# Fitting a minibinder to a low-complexity protein

Let's begin with a phenylalanine. It sits one place from the end of our target's chain, the only aromatic residue in a sequence full of alanine, leucine and glycine. The target is a low-complexity protein from unclassified Candidatus Tectomicrobia, and we may be seeing just one domain of it.

Here is the target: MPMSREEIAQLAEAASGERKPLSLPGADLREADLSGLDLSGADLGGAVLAGASLRGADLSGANLGQADLQGADLEEAVLDDAVLAEADVAGANLRGASLVGADLEGVNLGEAILDGARFL

And here is our starting binder, a helical protein of 89 residues: SKLEKVSKIIEEAIKEFDDVADLAQYTIDLLKEEYSPEEFSEDTKSTIEDLEEAIKNGDDKVDILNILIKLLANMNFSAKLLKAVADLA

Folding the sequences together gives this model.
Amino acid sequence: MPMSREEIAQLAEAASGERKPLSLPGADLREADLSGLDLSGADLGGAVLAGASLRGADLSGANLGQADLQGADLEEAVLDDAVLAEADVAGANLRGASLVGADLEGVNLGEAILDGARFL
Amino acid sequence: SKLEKVSKIIEEAIKEFDDVADLAQYTIDLLKEEYSPEEFSEDTKSTIEDLEEAIKNGDDKVDILNILIKLLANMNFSAKLLKAVADLA
């Protein structure tokens, strides 16, 4: 069964209390509601986030390398210093997102919505 | 390909321009020369207008570079080129 927003938020809070990053590499989070969550430093490498809502989420320093973000909603998300190398962002909404210092190697941003996105 | 040709021209222009606004205007002119208007998406057209406005208004270096990076991303230029432009900040 896909993880609920409450389960993910509880795991993120528990990881914070132990002073270590949330680790969900390869997790199936399709269409999950992760909006507004503090996911800073999380390991989501290879995660399936297609269609997920990450609106306003804090993903600063997160590992999203090779993640599937197709059609994900990242409006106003903070991705500063995130690793997005080889991630698939086709159809993703990055409106107003912050990508300052993000590793975008191998990412095709041309199929994403970038209105108001910041890279500096 | 046209994308590769234009990418190389922009890479060389980065080395030749001291002024980010001049680089940005050169890039707009190059794109309009190499591409027909039908090849620009609506987002690309809007971004060109925003960049022209920022240049005209004398916006600061970082603001101009962010719009220029968005323009190049809209047109599917590589992350390597986008990084090279960002490094001018």

Every structure and outcome you'll see is a computer's prediction, not a measurement. Each design makes a few swaps in the best binder so far, which I'll call the parent sequence. At the outset, that binder has no reliable placement on the target.

## Asn66Leu/Ala73Lys

We log Asn66Leu/Ala73Lys, and predicted affinity for the target worsens. Both swaps lie in the binder's fourth helix, one adding grease and the other a long, charged side chain. Neither version docks convincingly, so contacts can't tell us why. We keep the starting sequence.

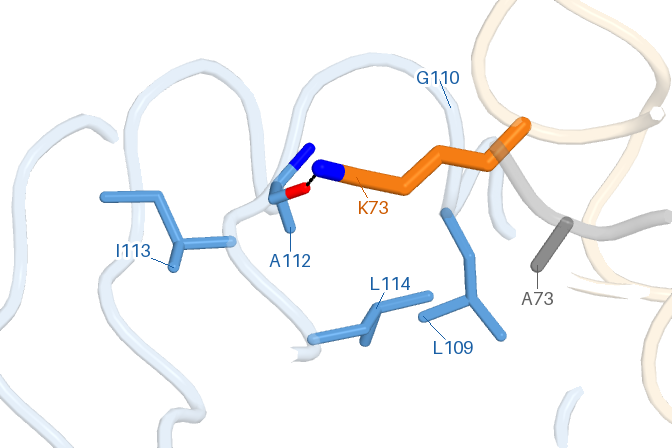
Ala73Lys near target Leu109, Gly110 and Leu114, with the old side chain gray, the new one orange and the target's residues blue. The close-ups each come from a single predicted structure, whose polar contacts are dashed; the discussion ignores those that don't recur across predictions.

## Lys70Asn/Asn74Arg

Lys70Asn/Asn74Arg makes predicted binding much stronger. Now we have a definite pose, with the fourth helix against the end of the target's chain. The binder's Asn70 hydrogen bonds to the backbone of target Ala117, while its Arg74 rests on target Leu114 and forms a salt bridge with Asp115. Either swap could be responsible, and both go into the new parent sequence.

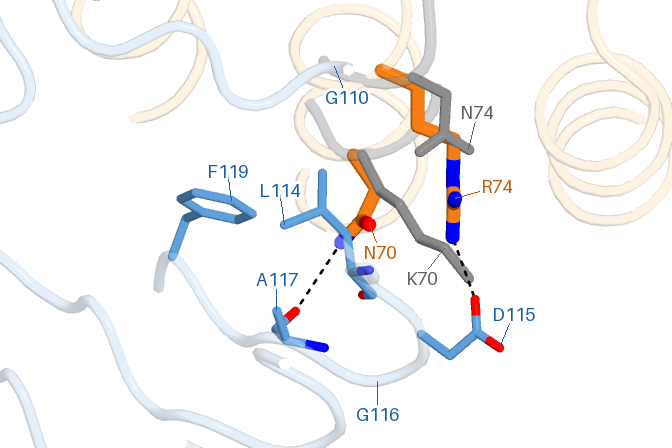
Lys70Asn/Asn74Arg beside target Leu114, Asp115, Ala117 and Phe119.

## Val62Glu/Leu65Ala/Ala73Ile/Ala86Glu

With Val62Glu/Leu65Ala/Ala73Ile/Ala86Glu, the binder likely ranks far below the parent sequence. In the parent, binder residues 62, 65 and 86 gather around target Leu120, and Ala73 lies against Leu109. We have put charges around a leucine, trimmed one of its partners and enlarged the alanine. Any of these might explain why the pose dissolves, and we keep none.

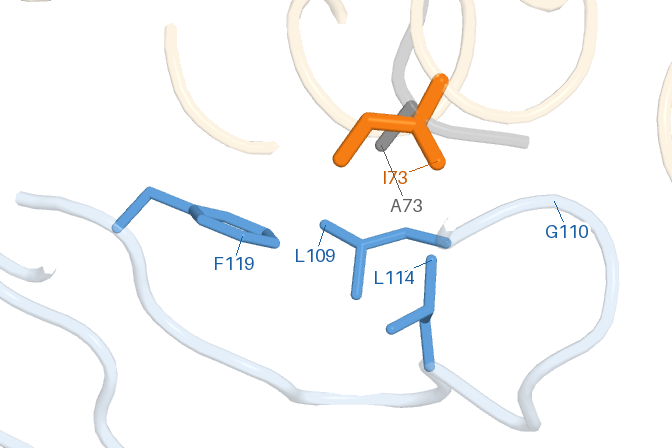
Ala73Ile facing target Leu109, Gly110, Leu114 and Phe119.

## Asn70Ile/Arg74Asn

Next we log Asn70Ile/Arg74Asn, and predicted affinity improves greatly. The binder's Ile70 gives up the hydrogen bond to target Ala117 and settles against Phe119. Asn74 loses the salt bridge and only grazes target Gly110 and Leu114, while binder Asp63 picks up a salt bridge with target Arg118.

Notice that position 74 is back where it began. This new parent sequence differs from the start by Lys70Ile alone, so that swap accounts for the gain over the start. My inference is that the phenylalanine ring favors a compact hydrophobic neighbor.

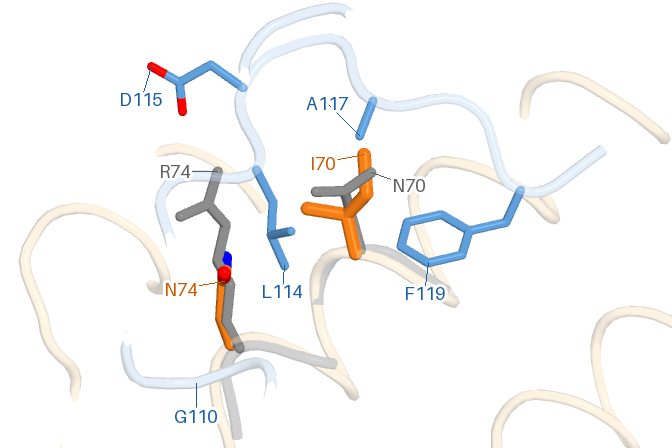
Asn70Ile/Arg74Asn beside target Gly110, Leu114, Asp115, Ala117 and Phe119.

## Glu42Asp/Ala84Met

Glu42Asp/Ala84Met leaves predicted binding about the same. These positions, in the binder's third and fifth helices, make no lasting contact with the target before or after. The parent sequence stays.

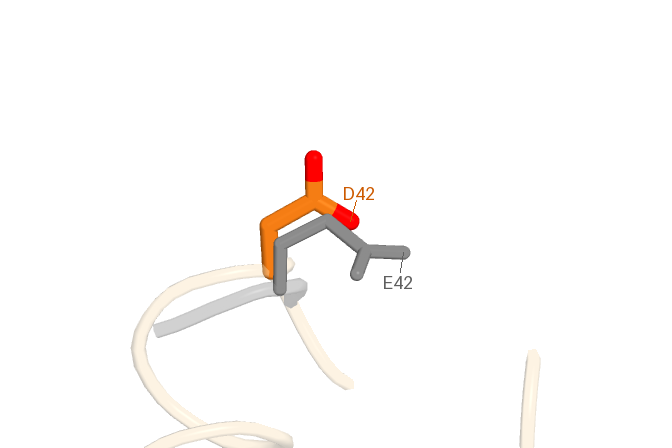
Glu42Asp, with no target residue close enough to draw.

## Asn66Trp/Ala73Thr/Asn74Thr/Asn76Ser

With Asn66Trp/Ala73Thr/Asn74Thr/Asn76Ser, we expect a far weaker binder than the parent sequence. Consider what the binder's Asn66 does in the parent: it hydrogen bonds to the backbone of target Ala117, Phe119 and Leu120, and leans on Arg118. An amide both donates and accepts hydrogen bonds, which tryptophan can't reproduce. The swaps also disturb binder Ala73 and Asn76, both bonded to target Gly110's backbone, and the lightly touching Asn74. The pose is lost, the blame is unresolved, and we discard the set.

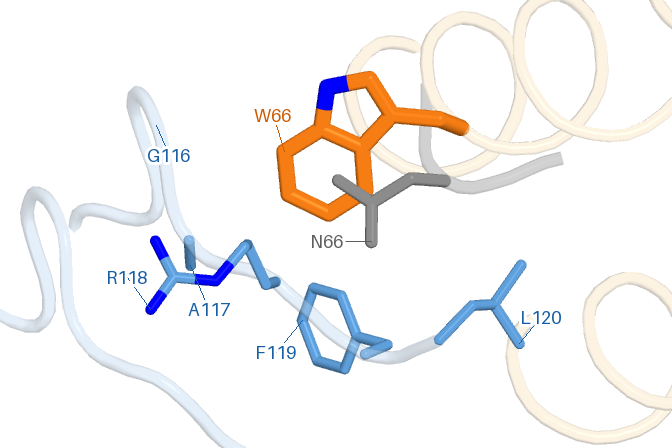
Asn66Trp against target Ala117, Arg118, Phe119 and Leu120.

## Leu65Asn/Ala73Phe

For Leu65Asn/Ala73Phe, the predicted affinity falls sharply. A polar amide replaces the binder leucine that meets target Leu120. A ring replaces the methyl at 73, where binder and target backbones come close enough to hydrogen bond. Lost packing and crowding are both plausible, and no dependable pose remains, so we move on without them.

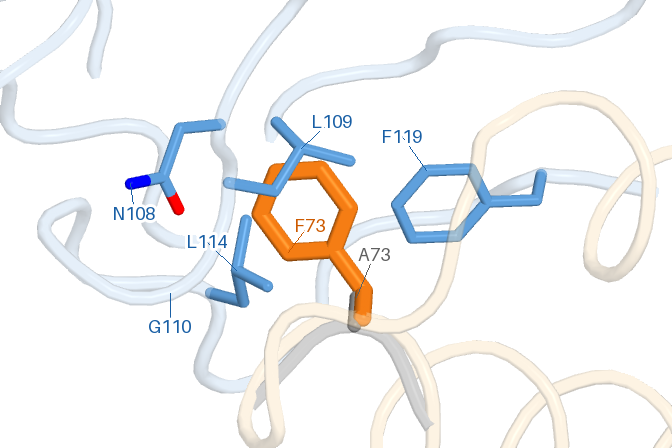
Ala73Phe, laid onto the earlier design's pose, near target Leu109, Gly110 and Leu114.

## Ala73Phe/Asn76Pro

Ala73Phe/Asn76Pro makes modelled binding much weaker. Here is that ring again, and again the binder finds no clear placement. Proline also removes the loop asparagine's bond to target Gly110 and restricts the binder's backbone. Suspicion of bulk at 73 grows, though we haven't seen it alone. The parent sequence stands.

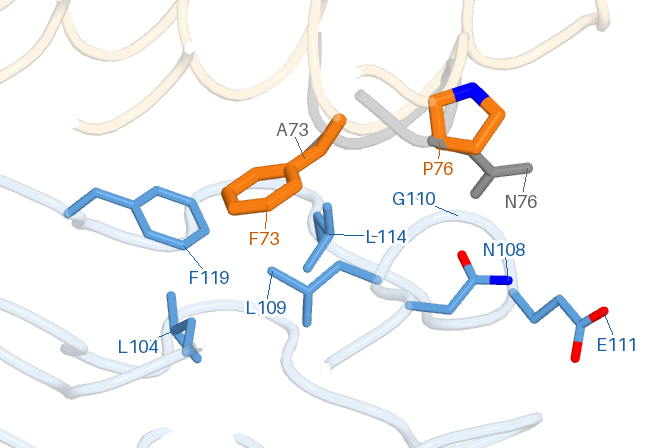
Ala73Phe/Asn76Pro around target Asn108, Leu109, Gly110 and Glu111.

## Ile69Tyr/Ile70Trp

With Ile69Tyr/Ile70Trp, the binder likely falls far behind the parent sequence. Both binder isoleucines press against target Phe119, and Ile69 also reaches Leu120. You might expect aromatic rings to suit a phenylalanine, yet the pose disappears. Perhaps there isn't room for them, and we keep the isoleucines.

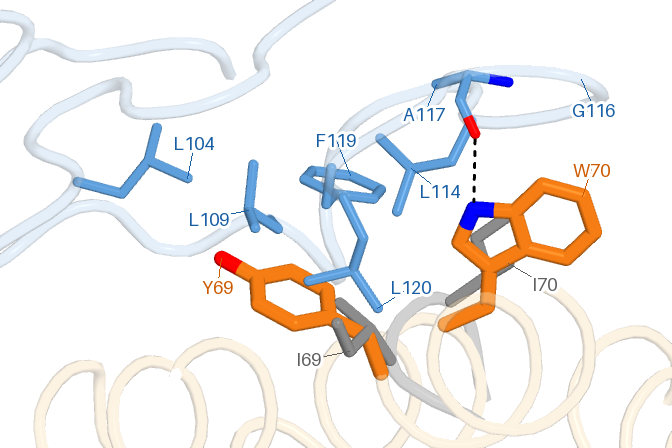
Ile69Tyr/Ile70Trp near target Leu114, Phe119 and Leu120.

## Leu65Phe/Asn66Ala/Asn74Ile/Asn76Leu

We log Leu65Phe/Asn66Ala/Asn74Ile/Asn76Leu, and computed affinity drops steeply. The binder's face becomes greasier, but alanine and leucine side chains can't replace the hydrogen bonds that Asn66 and Asn76 make to the target's backbone. Phe65 also adds bulk beside target Leu120. With no trustworthy pose to separate these effects, we drop the whole set.

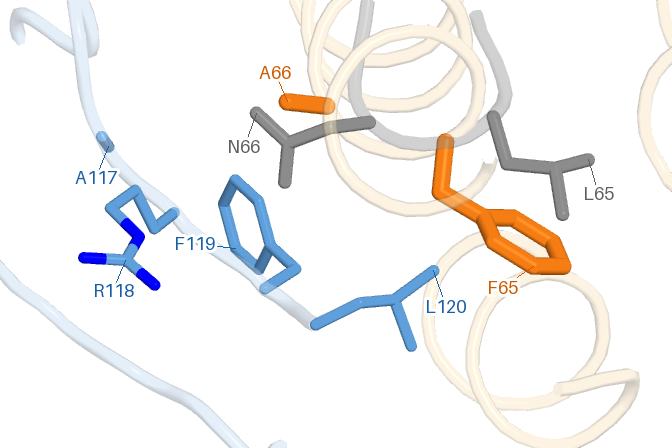
Leu65Phe/Asn66Ala beside target Ala117, Arg118, Phe119 and Leu120.

## Leu65Phe/Asn66Ala/Ile69Leu/Ala89Thr

Leu65Phe/Asn66Ala/Ile69Leu/Ala89Thr makes predicted binding far weaker. Every residue swapped here touches target Leu120 in the parent, including the binder's terminal Ala89, and the docking again becomes uncertain. The swaps at 65 and 66 recur from the previous design, which makes them suspects without clearing the others. Nothing is carried forward.

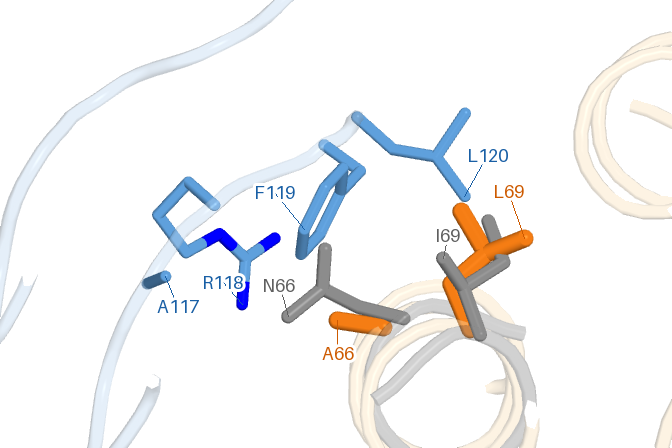
Asn66Ala/Ile69Leu, laid onto the earlier design's pose, near target Ala117, Phe119 and Leu120.

## Thr27Ile/Val62Ile/Asn74Gln/Lys80Arg

With Thr27Ile/Val62Ile/Asn74Gln/Lys80Arg, the binder likely ranks alongside the parent sequence. Binder positions 27 and 80 make no steady contact. Ile62 only brushes target Arg118 and Leu120, where valine sat against Leu120, and Gln74 skims Gly110 and Leu114 just as asparagine did. These edges appear to tolerate similar side chains. We stay with the parent.

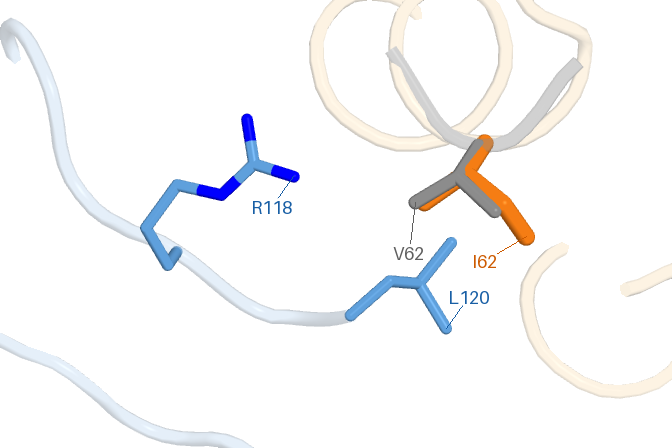
Val62Ile beside target Arg118 and Leu120.

## Asp43Asn/Val62Ile

For Asp43Asn/Val62Ile, predicted affinity holds about level. The binder's Asp43 sits near target Asp115, and asparagine removes that meeting of like charges, leaving a faint touch. Ile62 this time nestles against target Leu120. Relieving the repulsion brings no evident benefit in this pairing, so the parent sequence is unchanged.

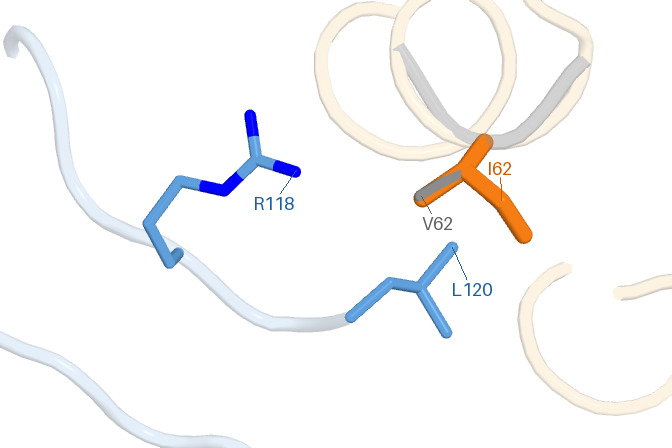
Val62Ile next to target Arg118 and Leu120.

## Asn66Arg/Ile70Phe/Asn74Gly/Ala86Pro

Asn66Arg/Ile70Phe/Asn74Gly/Ala86Pro makes expected binding much weaker. The binder trades its backbone-binding amide for a positive charge near target Arg118, and puts a larger side chain by Phe119. Glycine and proline can also destabilize helices, here the fourth and fifth. We have several possible causes and no credible pose, and we set the design aside.

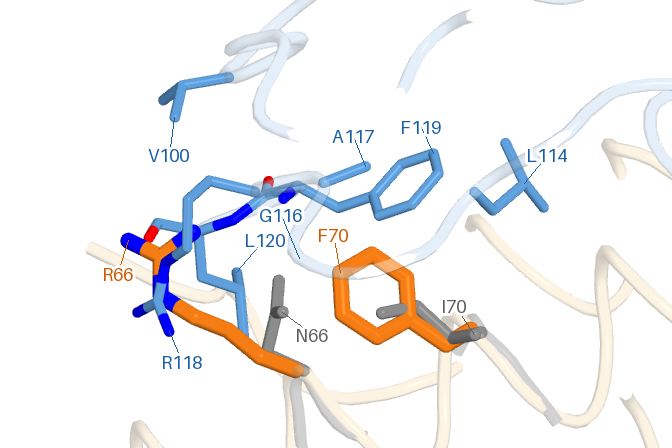
Asn66Arg/Ile70Phe, laid onto the earlier design's pose, near target Ala117, Arg118, Phe119 and Leu120.

## Glu4Asp/Lys5Glu/Ala79Phe/Ala86Ile

With Glu4Asp/Lys5Glu/Ala79Phe/Ala86Ile, the binder likely ranks above the parent sequence. The first-helix swaps make no steady contact, so look at the fifth helix. The binder's Ala79 reached only target Leu104, whereas Phe79 spreads across Asp103, Leu104 and Glu105. Ile86 keeps the contact with target Leu120 using a larger side chain. Broader packing is a reasonable explanation, though no swap is isolated. All four enter the new parent sequence.

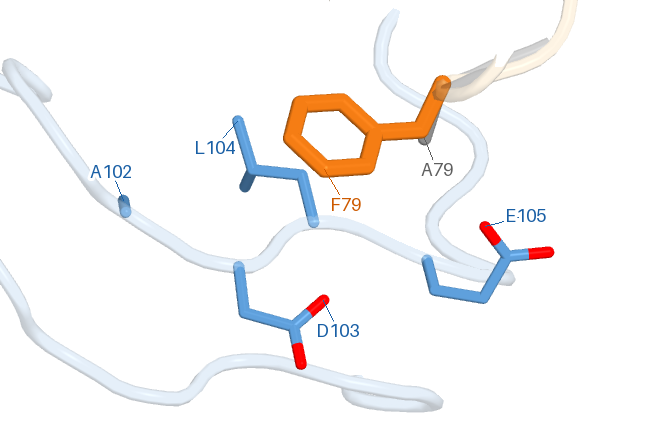
Ala79Phe over target Ala102, Asp103, Leu104 and Glu105.

## Asp63Ala/Ile69Val/Phe79Lys/Ile86Asn

We log Asp63Ala/Ile69Val/Phe79Lys/Ile86Asn, and predicted affinity worsens greatly. The binder gives up its salt bridge to target Arg118, shortens a side chain against Phe119, and offers polar groups to Leu104 and Leu120. Lysine might seem a match for the acidic target residues flanking Leu104, but in this company no firm pose emerges. We keep the parent.

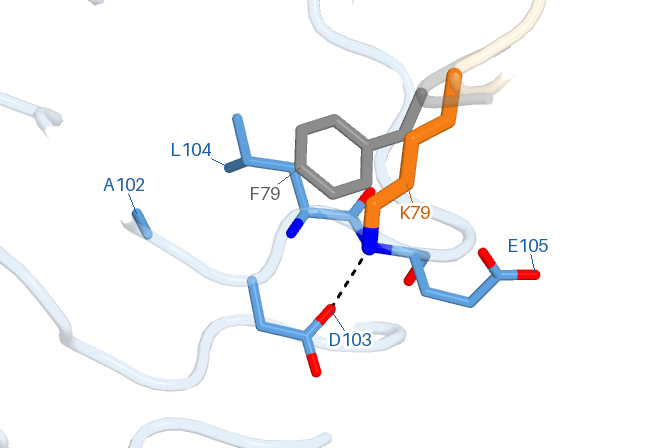
Phe79Lys facing target Asp103, Leu104 and Glu105.

## Ala73Val/Phe79Leu

Ala73Val/Phe79Leu makes predicted binding much weaker. This time the pose survives, so we can inspect it. The binder's Val73 touches target Leu109 and Leu114, but the backbone hydrogen bond to Gly110 is gone. Leu79 holds target Leu104 and Glu105 while losing Asp103, and a new salt bridge from binder Lys83 to target Glu105 doesn't make up the difference. Valine may push the backbones apart, leucine may cover too little, or both. Neither is kept.

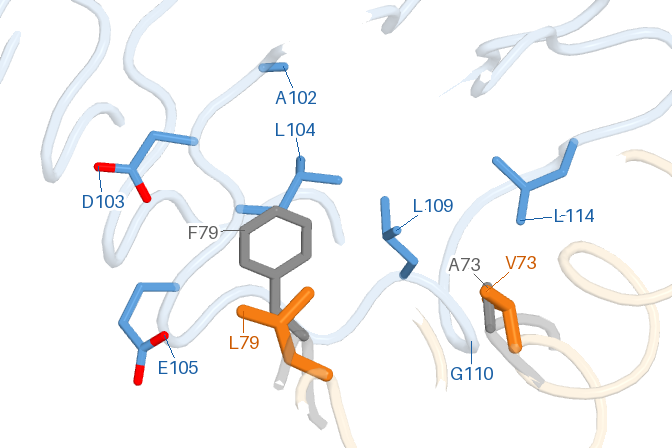
Ala73Val/Phe79Leu near target Asp103, Leu104, Glu105, Leu109, Gly110 and Leu114.

## Ile70Gln/Asn74Gln/Phe79Ile/Ile86Tyr

With Ile70Gln/Asn74Gln/Phe79Ile/Ile86Tyr, we predict a binder far below the parent sequence. Gln74 was tolerated earlier, so I look to the other swaps: a polar group by target Phe119, no ring over Leu104, and a bulky tyrosine by Leu120. The binder no longer docks with any certainty, and the parent stands.

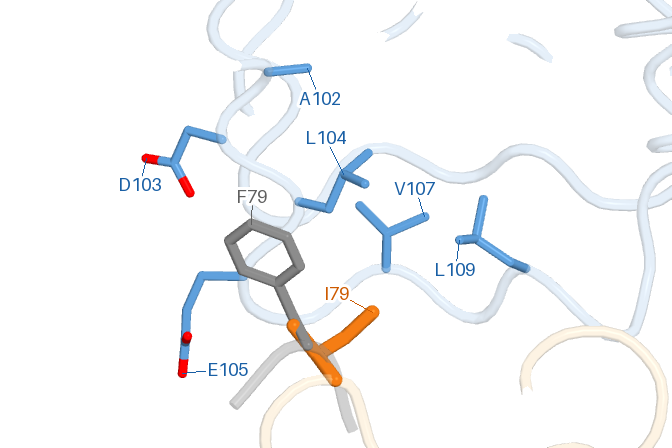
Phe79Ile facing target Asp103, Leu104 and Glu105.

## What this target wants

Our best design carries Glu4Asp/Lys5Glu/Lys70Ile/Ala79Phe/Ala86Ile relative to the start. It is predicted to bind far better, with a confidently modelled interface.

Here is its sequence: SKLDEVSKIIEEAIKEFDDVADLAQYTIDLLKEEYSPEEFSEDTKSTIEDLEEAIKNGDDKVDILNILIILLANMNFSFKLLKAVIDLA

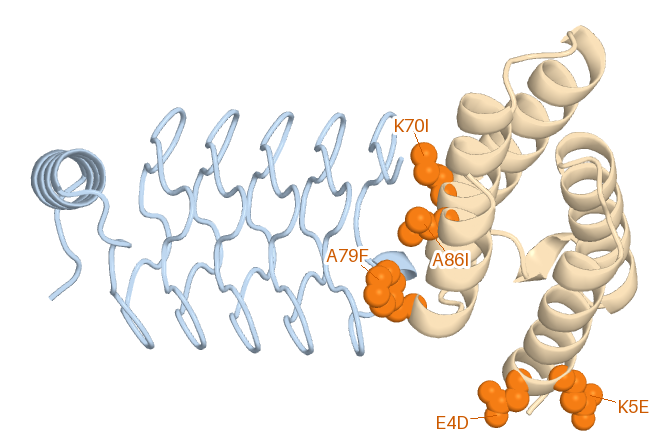
The whole final complex, with the target pale blue, the binder pale orange and the side chains that differ from the start as orange spheres.

So what do the predictions favor? First, compact hydrophobic side chains around the end of the target's chain. Binder Ile70 against target Phe119 is our clearest result. Ile69 bridges that ring and Leu120, which is also surrounded by binder Val62, Leu65, Ile86 and Ala89.

Second, they favor polar groups with specific partners: binder Asn66 for the target's backbone from Ala117 to Leu120, and binder Asp63 for target Arg118. Third, they favor a small residue at binder position 73, where alanine meets target Leu109 and the backbone bonds to Gly110, and a broad ring at 79, over target Asp103 to Glu105.

Mostly we infer these preferences from swaps made in groups. With that caution, the predictions argue against replacing Asn66, enlarging Ala73, putting aromatics at 69 and 70, or bringing charged and polar side chains into the hydrophobic cluster around target Leu120. And they give us no reason to chase an extra salt bridge at the expense of close packing.